Student: The target is a bacterial Peptidase A2B Ty3 transposon peptidase domain-containing protein.

Target sequence: MAVIEQKIRLEGSLGEREVTALFDSGASVSCIRPDVVEEIAEAARLRKPFRISTADEKTFTEVYERVALDFYISEYRFATEFYLVPGLAEEVTIGATTMQQWRFKLDFEREEVIIDPRVTRMRI

Starting nanobody, numbered sequentially along the chain: EVQLVESGGGQVETGGSLRLSCQASGSISDIKYMAWFRQRPGKEREFVATILVKYGPTTYGSSVKGRFTISRDNAKSTVYLQMNSLKPEDTAVYYCYAYQPGRSSWGQGTQVTVSS

Here is the predicted structure of the unmutated complex.
């Protein structure tokens, strides 16, 4: 699976932080390294740990917390839940579910994330 | 509460080795992973290595993979960072980090200086 790295700005109830995000269509869910959440938001504690398999499916890690954050790309505001993954090397991974929600497309030739600004208009 | 105390920093020549230690004390029973981060002069703090406490998987930042090794002594609640083939760009303050659900703990840092 191909991946693209891009700087994004995370924003939560306590603050904001610029991070490097890995856009990875091979990851099912979006993940964040626990230290990154400090001073941005308080994470929700899971009553039972949630298991996430690694890409090679030979191992798993347990997730104990989840957090909803805004993230900004090129001034456009998006939101998703992130699982706090112990031992994650990258700061943030944006997974397939988040990319489908916001209709992100990956352009590997130009190494960029393609955004349709119209999806940032929320309806109820 | 958790206290993390780093040791083992110092000055070393290019190509040399150092071993950092981080001893955890206090309410340590629910620590899920420990890690080393570093802050190089004029740079943001960056990830170096992590070890999951329960099963022992390790992960490394790309700039140190193959040269650094993180390990853990369960009996002493101590994590080590063996740093080999050191380069001047490894000069930084190295911080120990511990994650518990609901909170994180950081050490005070130990200076590593790699001279030419």

All structures and binding outcomes here are computed predictions, not measurements.

What does Tyr33→Trp do in the binder's CDR1?

Tutor: The predicted effect is positive, and this mutant becomes the current lead. Tyrosine lay against the target's Pro34, Pro86 and Gly87. The larger tryptophan keeps those contacts and also reaches the target's Arg33, while binder Pro57 gains a contact with target Thr59. The added packing may explain the gain.

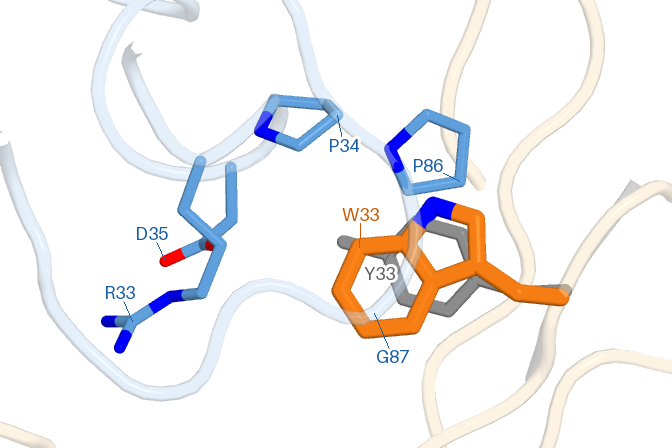
Tyr33→Trp near target Arg33, Pro34, Pro86 and Gly87, with the old side chain gray, the new one orange and target residues blue. These views use one predicted model apiece and draw its polar contacts as dashes; the text goes by what most predictions agree on, which may be fewer bonds.

Student: What about Lys32→Val in CDR1 with Pro57→Tyr in CDR2?

Tutor: This mutant is predicted to bind more tightly, so both mutations carry forward. Valine keeps lysine's contact with target Tyr64 and adds Pro86, both suitable partners for a nonpolar side chain. Tyrosine extends proline's contact with target Thr59 to Phe60. Binder Lys54 also forms a salt bridge with target Glu62, as in the starting design. Neither mutation can be credited alone.

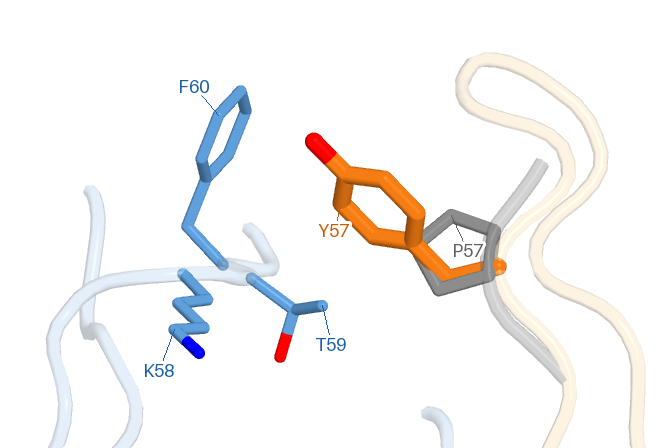
Pro57→Tyr beside target Lys58, Thr59 and Phe60.

Student: And Tyr99→His in CDR3?

Tutor: The calculation strongly disfavors it. Tyrosine rests against the target's Pro34 and Pro86 and hydrogen-bonds to Glu65. Histidine keeps the bond and the Pro34 contact but loses Pro86, suggesting that this site needs a ring large enough to cover both prolines.

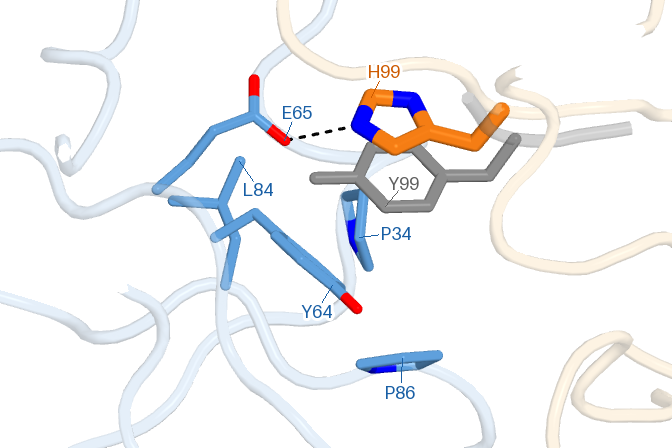
Tyr99→His with target Pro34, Glu65 and Pro86.

Student: How do Pro101→Thr and Ser104→Thr fare together in CDR3?

Tutor: The mutant is much less likely to bind, by the model. Thr101 retains proline's contacts with target Arg45 and Tyr64 and adds Glu65. Thr104 keeps serine's hydrogen bond to target Glu38 and packs against it too. These contacts don't explain the decline, though losing proline's rigidity might contribute.

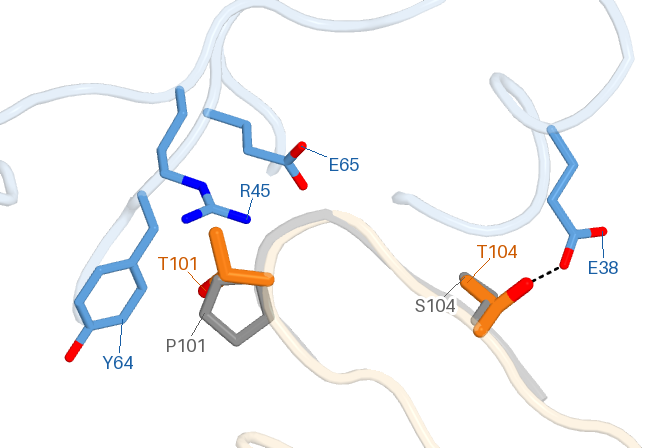
Pro101→Thr and Ser104→Thr with target Glu38, Arg45, Tyr64 and Glu65.

Student: What happens with Tyr97→Ser and Gly102→His, also in CDR3?

Tutor: Predicted binding is far weaker. Tyr97 lies against target Asp35 and hydrogen-bonds to its backbone, whereas the short serine makes no lasting contact. His102 preserves glycine's backbone bond to target Glu65 and adds packing and a hydrogen bond with Glu42. Losing the tyrosine is a plausible cause, but the histidine could also be costly.

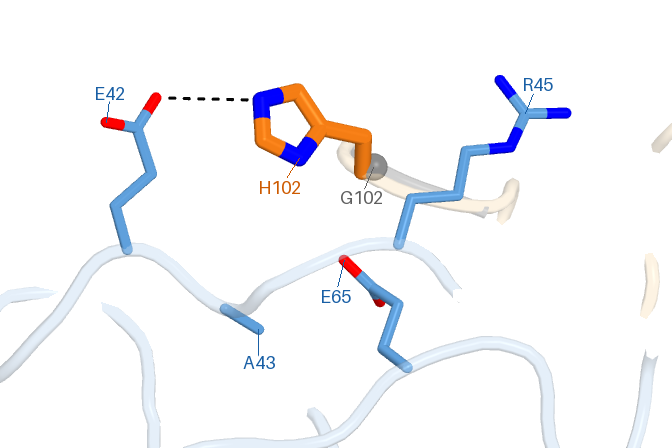
Gly102→His near target Glu42, Arg45 and Glu65.

Student: What does Trp33→Asp do in CDR1?

Tutor: It is favored by the calculation, and Asp33 joins the current lead. Tryptophan covered the target's Arg33, Pro34, Pro86 and Gly87, while aspartate only grazes the last two. Elsewhere, binder Tyr55 gains a hydrogen bond to target Arg51. The local contacts don't account for the improvement, and no salt bridge to the target's Arg33 appears. A large ring seems dispensable here after all.

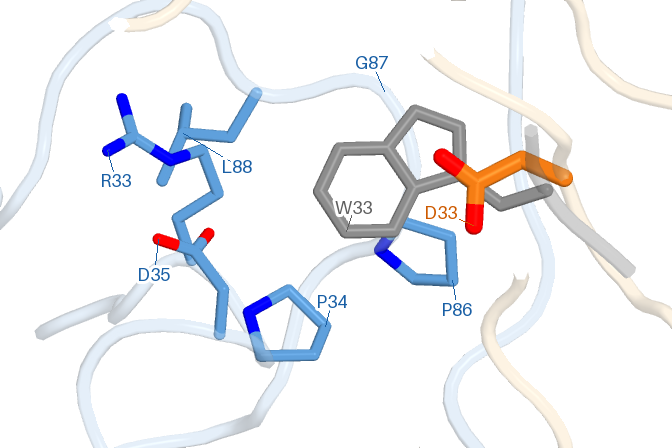
Trp33→Asp with target Arg33, Pro34, Pro86 and Gly87.

Student: What about the binder's Thr59→Val in CDR2 with Gly102→Ser in CDR3?

Tutor: The predicted effect is strongly negative, with no reliable binding pose. In the current lead, binder Thr59 touches target Ala89 and hydrogen-bonds to the backbone of Gly87. Valine has a similar shape but no hydroxyl for that bond. Serine could restrict the backbone where Gly102 bonds to target Glu65. Either mutation might be responsible.

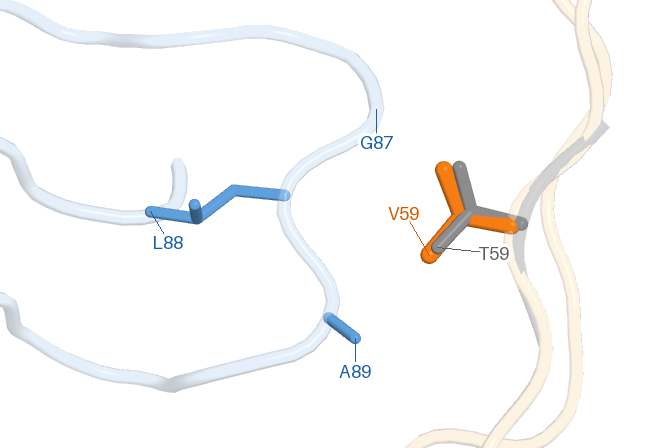
Thr59→Val laid onto the earlier pose, beside target Gly87, Leu88 and Ala89.

Student: And Tyr57→Lys in CDR2 with Gly102→Gln in CDR3?

Tutor: By the model, binding becomes far less likely, and the nanobody cannot be placed with confidence. Lysine swaps the ring lying on target Thr59 and Phe60 for a flexible, charged chain. Glutamine adds bulk where glycine's backbone meets target Glu65. Their effects cannot be separated.

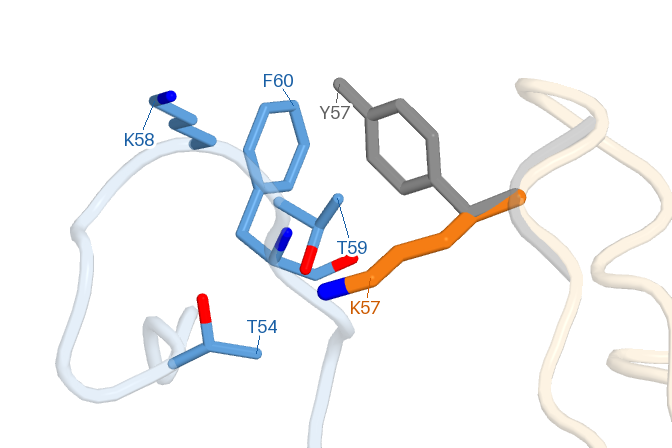
Tyr57→Lys superimposed on the earlier pose, with target Lys58, Thr59 and Phe60.

Student: How does Tyr55→Thr fare in CDR2?

Tutor: It is predicted to bind much more weakly, and no dependable complex emerges. Tyr55 packs against target Phe60 and Glu62 and hydrogen-bonds to Arg51 and Glu62. Threonine also has a hydroxyl, but it probably lacks both the reach for those bonds and the flat surface for that packing.

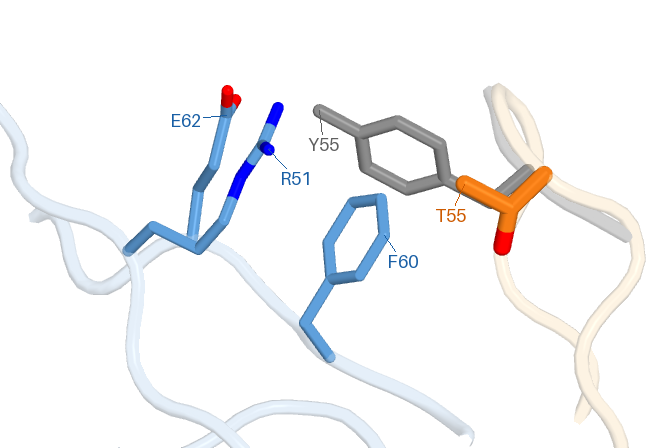
Tyr55→Thr laid onto the earlier pose, with target Arg51, Phe60 and Glu62.

Student: What about Pro101→Leu with Gly102→Asp in CDR3?

Tutor: The pair is heavily disfavored by the calculation, which finds no convincing pose. Proline sits against target Arg45 and Tyr64, next to glycine's backbone bond with Glu65. Replacing a rigid residue and an unusually flexible one may reshape the loop, and aspartate could also repel Glu65.

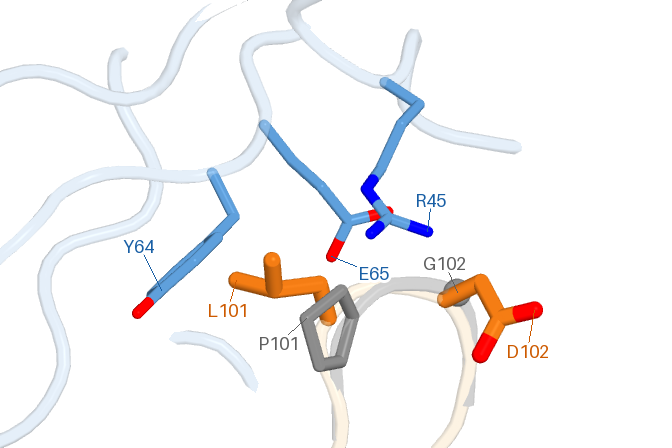
Pro101→Leu and Gly102→Asp on the earlier pose, near target Arg45, Tyr64 and Glu65.

Student: What does Gly102→Tyr do by itself?

Tutor: Its predicted effect is sharply negative, leaving the binding pose unresolved. With no second mutation, the loss belongs to this position. Glycine may allow a backbone shape or close approach to target Glu65 that side chains hinder. That would fit the histidine, serine, glutamine and aspartate mutants too, although each carried another mutation and histidine kept the backbone bond.

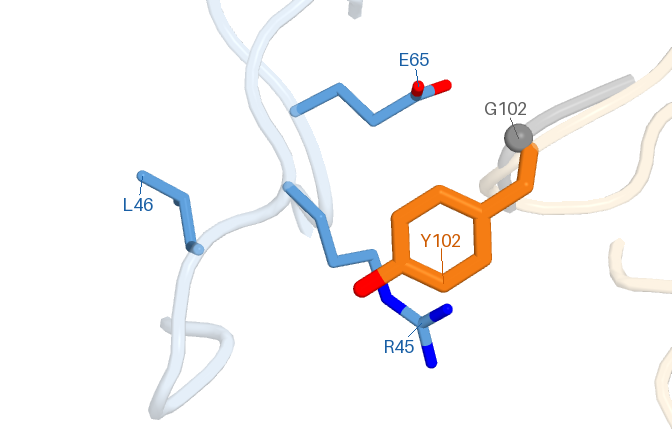
Gly102→Tyr laid onto the earlier pose, near target Arg45, Leu46 and Glu65.

Student: And the binder's Lys54→Asp in CDR2?

Tutor: This mutant is far less likely to bind, by the model, and has no trustworthy pose. Lysine forms a salt bridge with target Glu62. Aspartate would remove that attraction and put one negative charge near another, which probably explains the result.

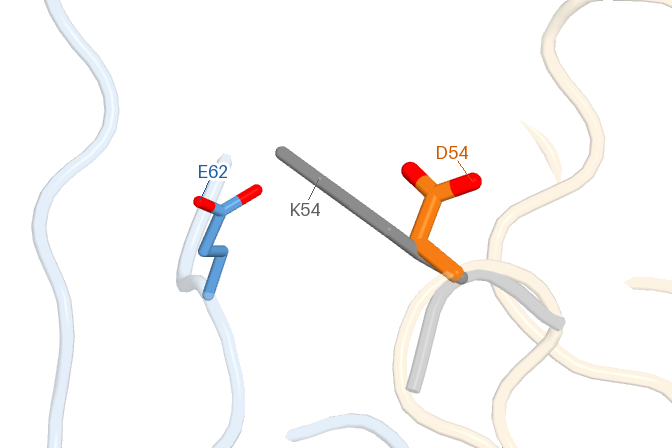
Lys54→Asp superimposed on the earlier pose, beside target Glu62.

Student: What happens with Tyr57→Met in CDR2 and Ser104→Lys in CDR3?

Tutor: The mutant is predicted to bind more weakly. Methionine gives up tyrosine's contacts with target Thr59 and Phe60 and only brushes target Thr54. Ser104 has just a marginal contact with target Glu38 in the current lead, and lysine lies against Pro34 instead of pairing with that acid. Binder Tyr55 also loses its bond to target Arg51. The CDR2 losses may matter, but neither mutation is isolated.

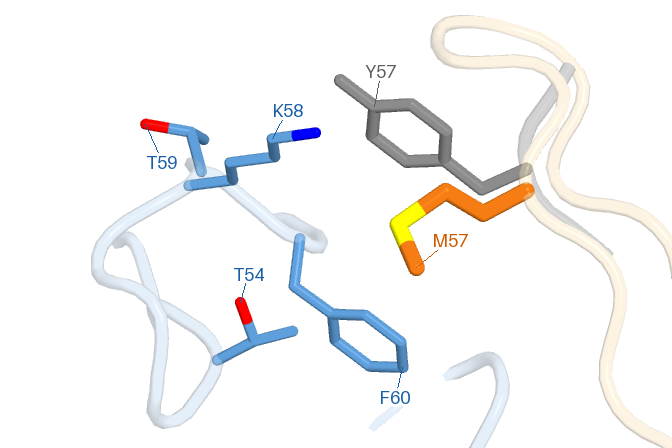
Tyr57→Met with target Thr54, Thr59 and Phe60.

Student: How about Tyr57→Thr alone?

Tutor: The predicted effect is about neutral, so the current lead keeps tyrosine. Threonine still touches target Thr59 but loses Phe60, while the binder's framework Trp106 gains a contact with target Asp35. An aromatic ring therefore appears optional at this position.

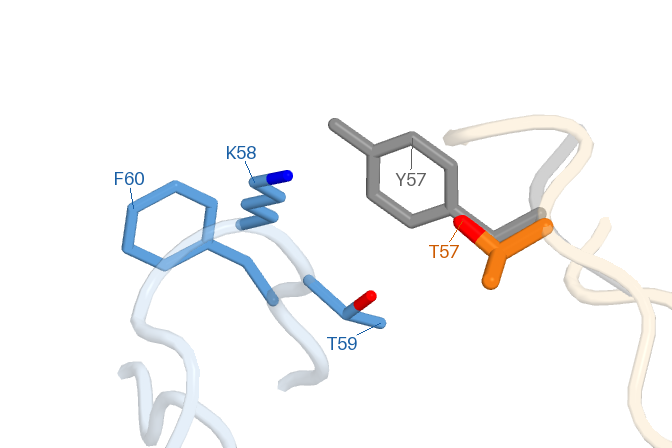
Tyr57→Thr beside target Lys58, Thr59 and Phe60.

Student: What does Tyr99→Lys do in CDR3?

Tutor: The calculation disfavors it strongly and cannot settle on a pose. Lysine could in principle pair with target Glu65, tyrosine's hydrogen-bond partner, but it offers no broad face for Pro34 and Pro86. As with histidine, a polar group for Glu65 seems insufficient without tyrosine's packing.

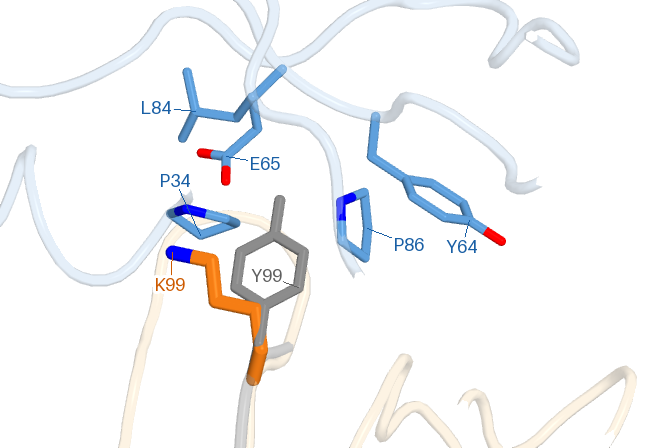
Tyr99→Lys laid onto the earlier pose, with target Pro34, Glu65 and Pro86.

Student: And Tyr55→Phe in CDR2 with Pro101→Lys in CDR3?

Tutor: Much weaker binding is predicted, with no credible pose. Phenylalanine retains a ring for target Phe60 but lacks the hydroxyl for hydrogen bonds to Arg51 and Glu62. Lysine removes proline's constraint and could bring a positive charge near target Arg45. Either could hurt, so this doesn't establish that the hydroxyl is essential.

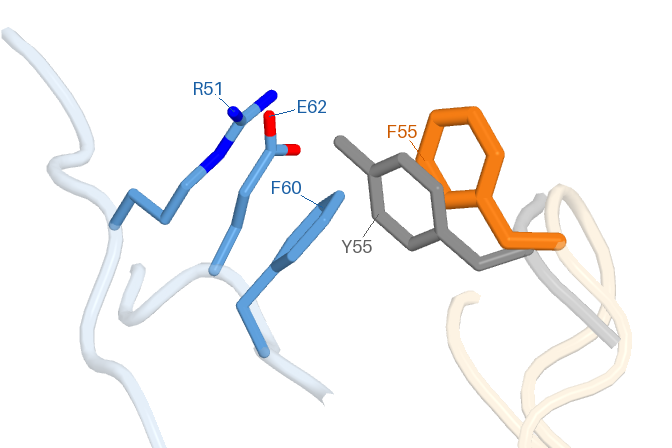
Tyr55→Phe superimposed on the earlier pose, with target Arg51, Phe60 and Glu62.

Student: Which design is best overall?

Tutor: The one carrying Lys32→Val, Tyr33→Asp by way of tryptophan, and Pro57→Tyr. It is predicted to bind far more tightly than the starting nanobody, and its interface is modelled with confidence.

Its sequence is: EVQLVESGGGQVETGGSLRLSCQASGSISDIVDMAWFRQRPGKEREFVATILVKYGYTTYGSSVKGRFTISRDNAKSTVYLQMNSLKPEDTAVYYCYAYQPGRSSWGQGTQVTVSS

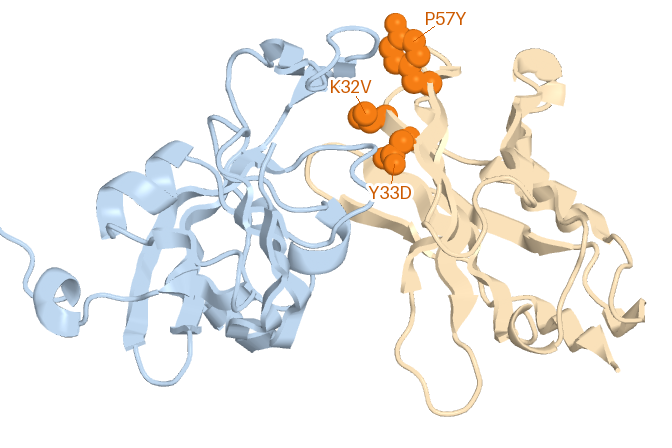
The whole final complex, with the target pale blue, the binder pale orange and side chains that differ from the start shown as orange spheres.

Student: What does this target want from a binder?

Tutor: In CDR2, the predictions favor a positive Lys54 facing target Glu62, and a long, hydrogen-bonding aromatic Tyr55 among target Arg51, Phe60 and Glu62. In CDR3, they favor Tyr99 spanning target Pro34 and Pro86 while bonding to Glu65, and glycine at 102, whose backbone also bonds to Glu65.

Changed only in pairs, and so less certain, are the binder's nonpolar Val32 on target Tyr64 and Pro86, hydroxyl-bearing Thr59 at target Gly87, aromatic Tyr97 at target Asp35, and rigid Pro101 against target Arg45 and Tyr64. The framework's Phe37, Phe47 and Trp106 add aromatic contacts but are untested.

There is more freedom at binder position 33, where aspartate is preferred despite little contact, and at 57, where tyrosine and threonine fare alike. The predictions argue against reversing the charge at 54, shortening Tyr55, trading Tyr99 for histidine or lysine, or adding bulk at 102.